# Tuning a minibinder against an Ignavibacterium album nucleotidyltransferase

The starting design is a 76-residue helical minibinder that lays its first two helices against a putative nucleotidyltransferase from Ignavibacterium album. Nothing here has been tested at the bench: the structures and every effect on binding are a model's predictions.

Target sequence: MITNETLNIIIKEVELLSREIFRDNLEKVILFGSYARGDFDSESDIDVAVLLNLEEAALNNYFDEISQVSTDLSLKYGIMISILLVSNKTFYTYKDVLPFYKNFIKEGKVYYGRS

Starting binder: PSEELFKIAMARERIFMAYKRGISFKVYKLFHELEAAFAAGDKEKVKKLKEELRKEIAKMNEEDRKNLLAILKLVN

The predicted pose of the binder on its target:
């Protein structure tokens, strides 16, 4: 299992790479899942959501790049790092309705936030 | 919110959870392409991507087949 210090380093790397890829479209980077809740085990992924000012149809344009980031960081740190791209429109529409998006607010830890 | 955006939002969680459980990156990427085509209103591309996904899904175990076929029905 990794330390909290290593966890913070990993998420900072995700943030920095996301800022390079998405530039002004990047709104937030949020840790979620078991690492955010504190109930992770040795098999748990590090789950990171990247909230973007992009429409759903545009997310696919970045999928290969973000998948390469996930793979490279996972190999570097020896732990699965799962990166989910989230359209701001979808998130803010459903954050109070769908359990998946409610959990980003309830349990998520914001590591980067624009404005 | 539109019915299409709701369907995409519902599908996104299920696809992500399936990927974490071990579906191939190829299948995971095809679902994202499907969602993008659906969001764009590209009905012909949606049809072609569904055909390709059905072929990949047919190779899977029963649990993954049920879950992923349900996602295909959502994106309609």
């Amino acid at each position: 299992m990794i330390t909290n210090e290593t966890l913070n380093i990993i998420i900072k790397e995700v943030e920095l790479l996301s800022r390079e890829i998405f530039r002004d479209n990047l709104e937030k980077v949020i840790l979620f899942g078991s690492y955010a809740r504190g109930d992770f085990d040795s098999e748990s992924d590090i789950d990171v959501a990247v909230l973007l000012n992009l429409e759903e149809a545009a997310l696919n344009n970045y999928f290969d790049e973000i998948s390469q980031v996930s793979t490279d960081l996972s190999l570097k740190y020896g732990i699965m790092i799962s990166i989910l791209l989230v359209s701001n429109k979808t998130f803010y529409t459903y954050k109070d309705v769908l359990p998946f998006y409610k959990n980003f607010i309830k349990e998520g830890k914001v590591y980067y936030g624009r404005s | 919110p539109s019915e299409e955006l709701f369907k995409i939002a519902m599908a996104r969680e299920r696809i992500f959870m399936a990927y974490k459980r071990g579906i191939s990156f190829k299948v995971y990427k095809l679902f994202h392409e499907l969602e993008a085509a659906f969001a764009a209103g590209d009905k012909e591309k949606v049809k072609k991507l569904k055909e390709e996904l059905r072929k990949e899904i047919a190779k899977m175990n029963e649990e993954d087949r049920k879950n992923l076929l349900a996602i295909l029905k959502l994106v309609n």

Helix 1 runs across a largely hydrophobic surface. The binder's L5, F6 and A9 gather around target Y94, its E13 and M17 meet target F100, and its F16 rests on target F32, S82 and L84. Binder R12 and K20 form salt bridges with target E56 and D47, respectively.

Helix 2 surrounds the target's F63 with binder F25, Y28, K29 and H32, and K29 also pairs with target D64. Each variant below is built on the baseline, meaning the best design so far, and compared with it.

## A36V

Variant A36V behaves as a weaker binder in the prediction. Binder A36 sits on helix 2, against the target's A57 and N60, and with valine there the model cannot place the binder reliably. Valine is bulkier and less comfortable in a helix, so it probably fits poorly where the two proteins come this close. The alanine stays.

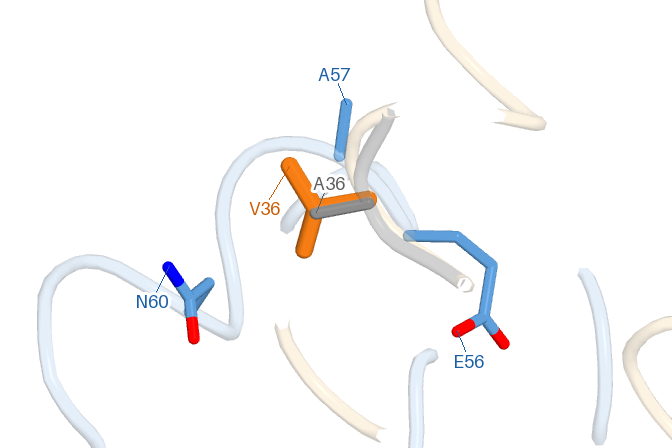
A36V laid onto the baseline's pose near target E56, A57 and N60, with the old side chain gray, the new one orange and target residues blue. Each close-up shows one of several predicted models, with close polar atoms joined by dashes; the description keeps to bonds found in a majority of the models.

## P1R and K20R

By the model's reckoning, the variant with P1R and K20R is a much weaker binder than the baseline. Binder P1 touches target T93 and Y94, while K20 lies against target D45 and pairs with D47. The variant has no dependable binding mode. Arginine keeps the charge at position 20 but alters its shape, and at position 1 it replaces a compact ring with a long charged chain. Either could be responsible, and both are dropped.

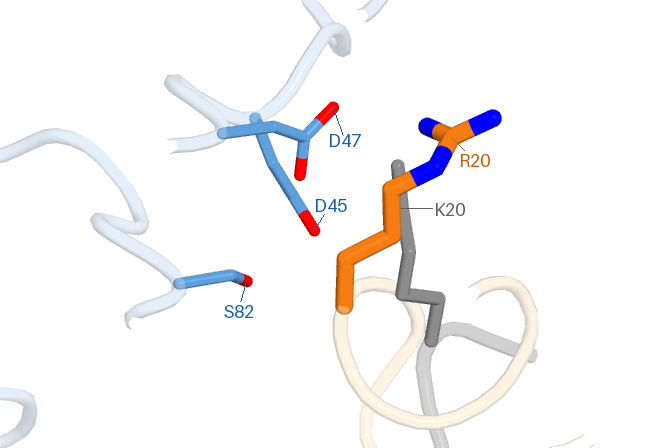
K20R beside target D45, D47 and S82.

## E13I and E33P

I'd call E13I with E33P a big predicted loser for binding. Binder E13 leans on target F100, whereas E33 only grazes target N60. Isoleucine might seem a natural partner for an aromatic ring, but the model finds no convincing complex. Proline tends to break helices and could be distorting helix 2, so this pair says little about isoleucine alone.

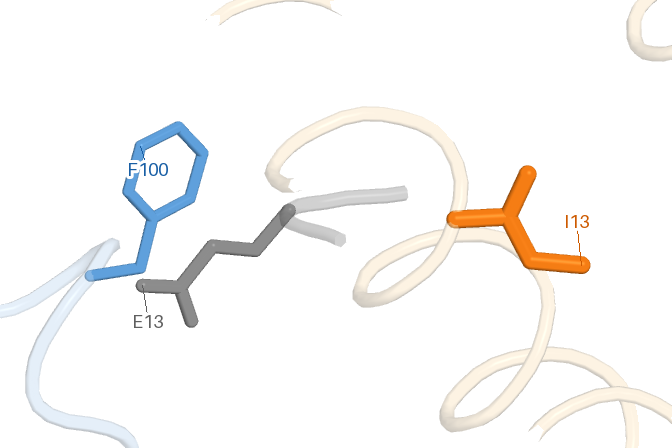
E13I laid onto the baseline's pose beside target F100.

## A9G

For the A9G variant, we'd expect binding to be far weaker than the baseline's. The methyl group of binder A9 nestles against target Y94, and without it the placement becomes uncertain. Glycine both removes that packing and makes helix 1 more flexible, either of which could explain why so small a change costs so much.

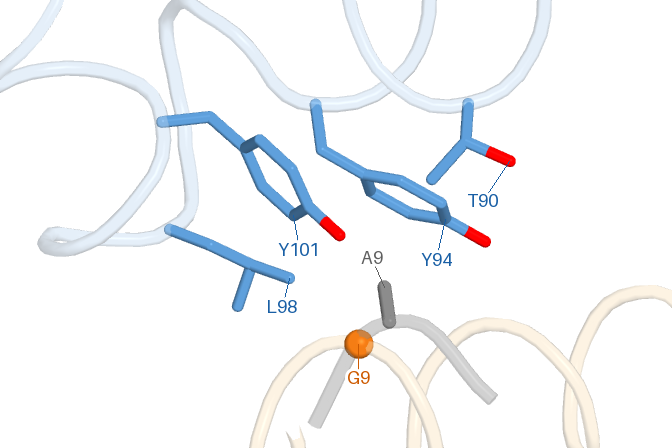
A9G among target T90, Y94, L98 and Y101.

## P1A, F6V and F16M

The predicted outcome of P1A, F6V and F16M for engagement of the target is a large loss. Binder P1 and F6 both contact target Y94, and F16 covers target F32, S82 and L84. No reliable pose survives. Trimming side chains and giving up two aromatic rings plausibly strips helix 1 of too much packing, though the blame can't be divided.

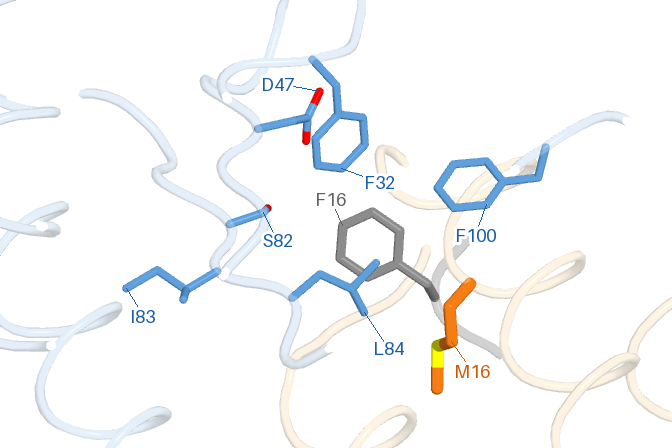
F16M among target F32, S82, L84 and F100.

## Y28K

Variant Y28K behaves as a badly compromised binder in the model. Binder Y28 is part of the cluster around target F63, and with lysine the binder no longer docks convincingly. A flexible, charged chain is probably a poor substitute for a broad ring beside phenylalanine. The baseline keeps its tyrosine.

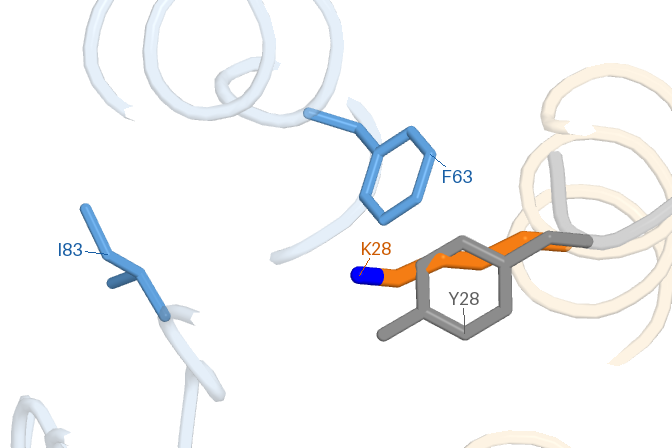
Y28K laid onto the baseline's pose near target F63 and I83.

## E13L

By the model's reckoning, E13L gives a far weaker binder than the baseline. This time the change at binder position 13 stands alone, and it leaves no trustworthy pose. Glutamate's contact with target F100 doesn't explain why leucine should do so badly. Its unbranched stem or charged tip may matter, but an aromatic neighbor clearly doesn't guarantee that a hydrophobic replacement will help.

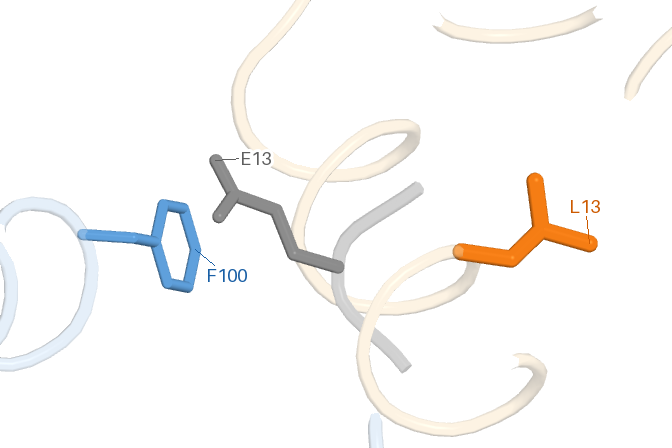
E13L beside target F100.

## R12L

I'd call R12L a heavy loser for predicted binding. Binder R12 forms a salt bridge with target E56, lies against L84 and donates a hydrogen bond to the backbone of L85. Leucine could offer packing, but neither polar interaction. The model can't settle on a complex, which suggests that arginine's reach and charged head help to anchor helix 1.

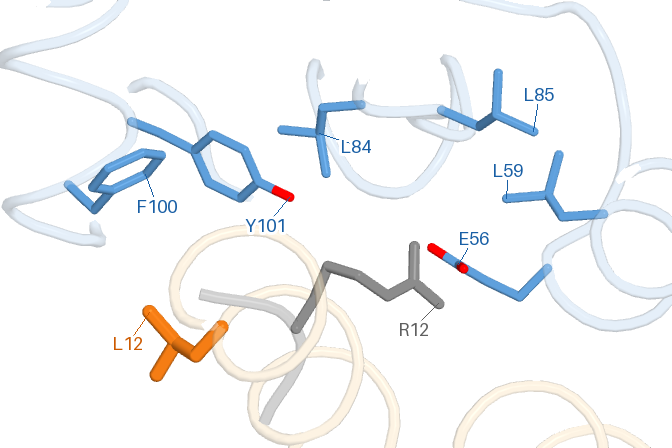
R12L among target E56, L59, L84 and L85.

## E3D and K47E

For the variant with E3D and K47E, we'd expect binding to be stronger than the baseline's. Neither binder position, on helix 1 and helix 3 respectively, holds a lasting contact with the target before or after. Elsewhere, binder A9 gains contact with target Y101.

The pair shortens an acidic side chain and makes the binder more negative, which might subtly alter how its helices sit. The contacts don't reveal which change helps, and both enter the baseline.

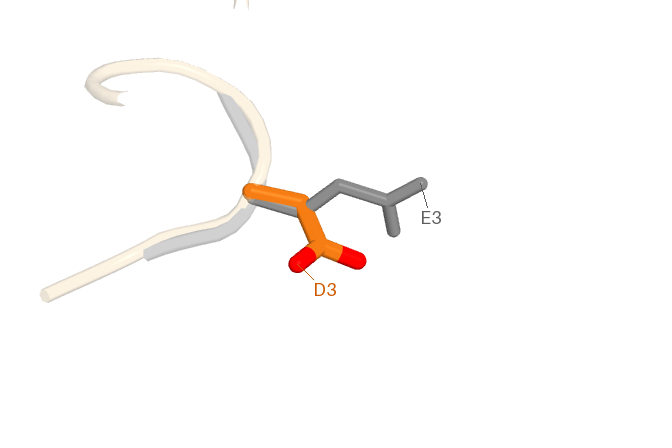
E3D, with no target residue close enough to be drawn.

## R12H and Y28W

The computed outcome of R12H with Y28W is a steep loss of engagement, with no credible pose. Histidine is shorter than arginine and mostly uncharged, so it is unlikely to keep binder R12's links to target E56 and L85. Tryptophan keeps a ring at binder position 28 but may crowd target F63. The result agrees with R12L without isolating either change, and the baseline stands.

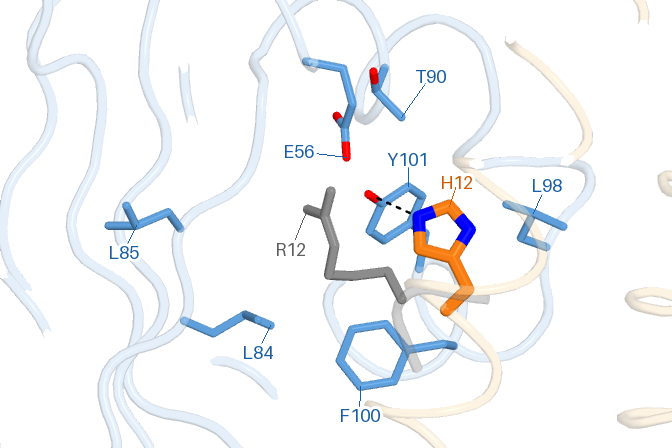
R12H near target E56, L84, L85 and Y101.

## L5R, E13M and F25M

The variant carrying L5R, E13M and F25M behaves as a severely compromised binder in the prediction. In the baseline, binder L5 fits among target K89, T90, T93 and Y94, E13 meets target F100, and F25 meets target F63 and S67. The variant's position on the target is unresolved. A positive charge near K89 and the loss of a ring beside F63 are both plausible costs, as is replacing E13.

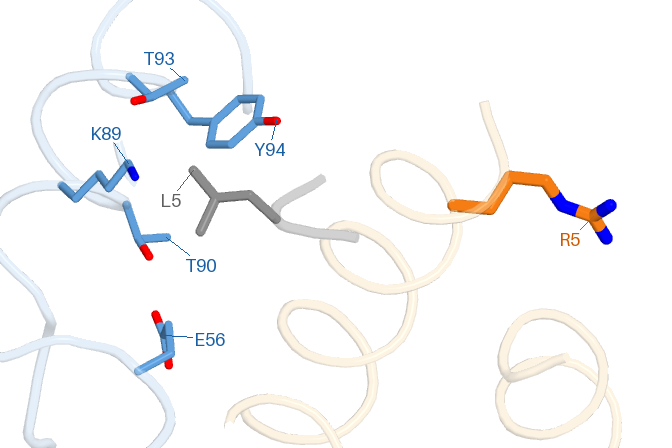
L5R laid onto the baseline's pose among target K89, T90, T93 and Y94.

## E13I, F16W and K29R

By the model's reckoning, combining E13I, F16W and K29R makes a much weaker binder, again without a reliable pose. Tryptophan needs more room than binder F16 takes up against target F32 and L84. Arginine could in principle preserve binder K29's salt bridge with target D64. Since a branched hydrophobic residue at position 13 has already done poorly alone, the other two changes are hard to judge.

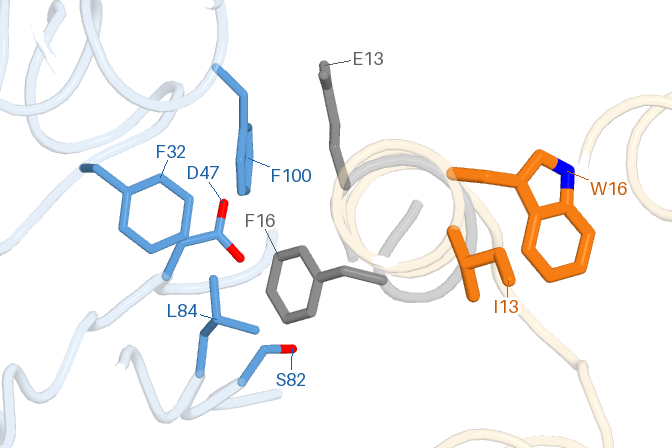
F16W and E13I laid onto the baseline's pose near target F32, S82, L84 and F100.

## E35F

I'd call E35F a big winner for predicted binding. Binder position 35, on helix 2, has no persistent target contact as either glutamate or phenylalanine. The differences appear on helix 1: binder L5 leaves target T90, T93 and Y94 and picks up E56, while binder F16 gains target F100.

The effect therefore looks indirect. The new ring may firm up the binder's own packing, or losing a negative charge may help near an acidic target surface. The contacts don't settle the mechanism, but this change earns the credit alone and joins the baseline.

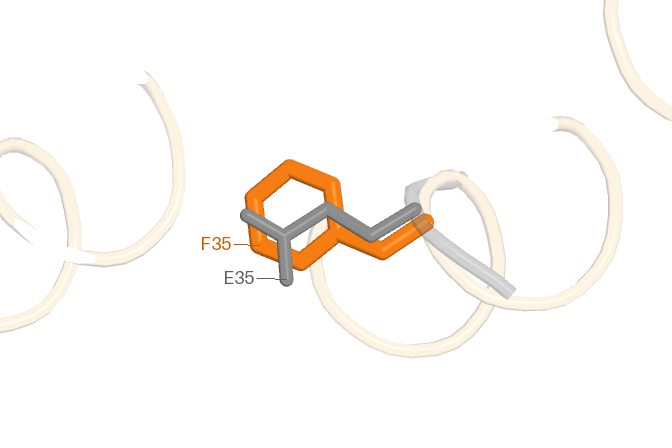
E35F, with no target residue near enough to be drawn.

## A9Q, F16W and K20Y

With A9Q, F16W and K20Y, we'd expect binding to be far weaker than the baseline's. By now binder A9 faces target Y101, F16 touches target F32, S82, L84 and F100, and K20 bridges to target D45 and D47. The model can't place the variant with any certainty. All three changes add bulk, and tyrosine also removes the charge that complements the aspartates, so crowding and lost salt bridges are both candidates.

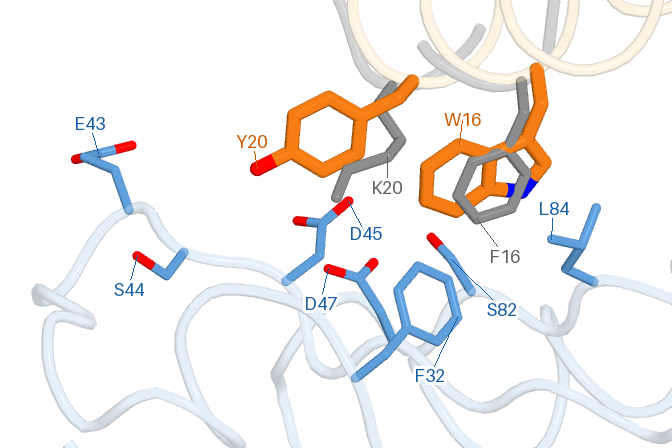
F16W and K20Y near target F32, D45, D47, S82 and L84.

## S2G, F6L and H32Q

The predicted outcome of S2G, F6L and H32Q for engagement of the target is an improvement. Each new binder residue keeps its predecessor's role. G2 retains the hydrogen bond to target Y94, which uses the backbone and needs no side chain. L6 still meets target Y94 and L98, and Q32 still lies against target F63.

Elsewhere, binder F16 loses target F100 and binder A36 loses target N60, so the contacts don't explain the gain. Rings seem dispensable at positions 6 and 32, and all three changes carry forward.

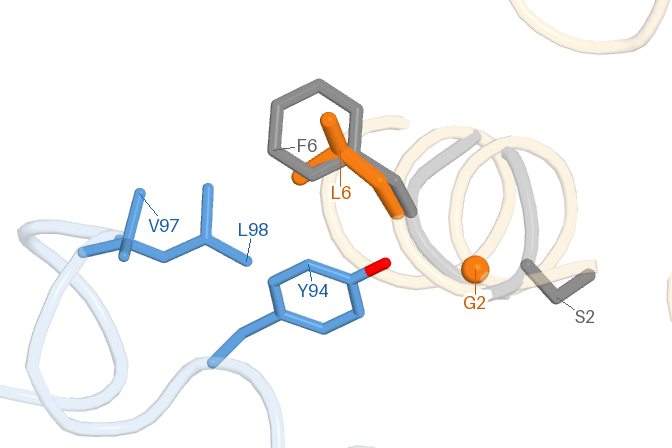
F6L and S2G beside target Y94, V97 and L98.

## I8S and E13M

The variant with I8S and E13M behaves as a much poorer binder in the model. Binder I8 rests against target E56, which the smaller serine scarcely reaches. M13 keeps target F100 and adds Y101, while binder A9 loses Y101.

Binder L5 also trades target K89 for Y94, and binder R12 leaves target L84 for L59 and a hydrogen bond to the E56 backbone. Helix 1 seems to be reseated less favorably despite its new contacts. Neither change is kept.

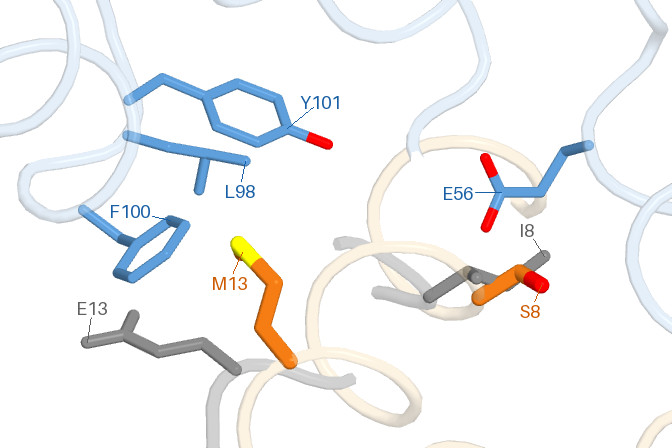
E13M and I8S near target E56, L98, F100 and Y101.

## E33D and A39I

By the model's reckoning, the variant with E33D and A39I is a weaker binder than the baseline. Binder position 33 still only brushes target N60, and I39 meets target E56 and A57 just as alanine does.

On helix 1, binder L5 loses target K89, and R12 shifts its packing from target L84 to E56. Binder M10 gains target L98, and K20 swaps packing against target D45 for a salt bridge. The larger isoleucine may nudge the binder out of position, though aspartate's lower helix propensity could also contribute. Both changes are set aside.

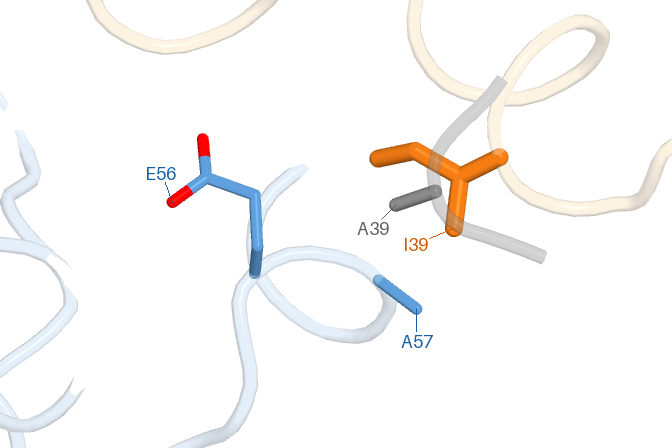
A39I beside target E56 and A57.

## The final design

The best design carries S2G, E3D, F6L, H32Q, E35F and K47E. It is predicted to bind far better than the starting design, and the model is confident in its interface.

Final binder: PGDELLKIAMARERIFMAYKRGISFKVYKLFQELFAAFAAGDKEKVEKLKEELRKEIAKMNEEDRKNLLAILKLVN

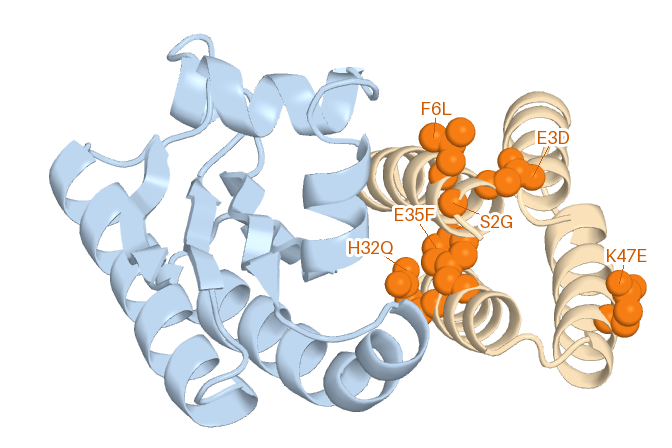
The final complex, with the target pale blue, the binder pale orange and the side chains that differ from the start as orange spheres.

## What this target wants

The predictions favor keeping the center of the interface intact. The firmest evidence comes from single changes, which support binder R12 reaching target E56 and L84, E13 beside target F100, A9 near target Y101, Y28 against target F63 and a small A36 against target A57.

Combined changes give weaker support for binder F16 on the target's F32 and L84 patch, F25 beside target F63, and lysines at 20 and 29 facing target D47 and D64. The same goes for aliphatic side chains at binder positions 5 and 8 and alanine at 39, all near target E56. Binder positions 2, 6 and 32 accept glycine, leucine and glutamine together.

The predictions argue against glycine or proline in mid-helix, extra bulk at close contacts, removing the charge from binder R12 and making binder position 13 hydrophobic. They favor leaving those contacts alone and exploring positions that don't touch the target, where phenylalanine at binder position 35 gives the largest computed gain.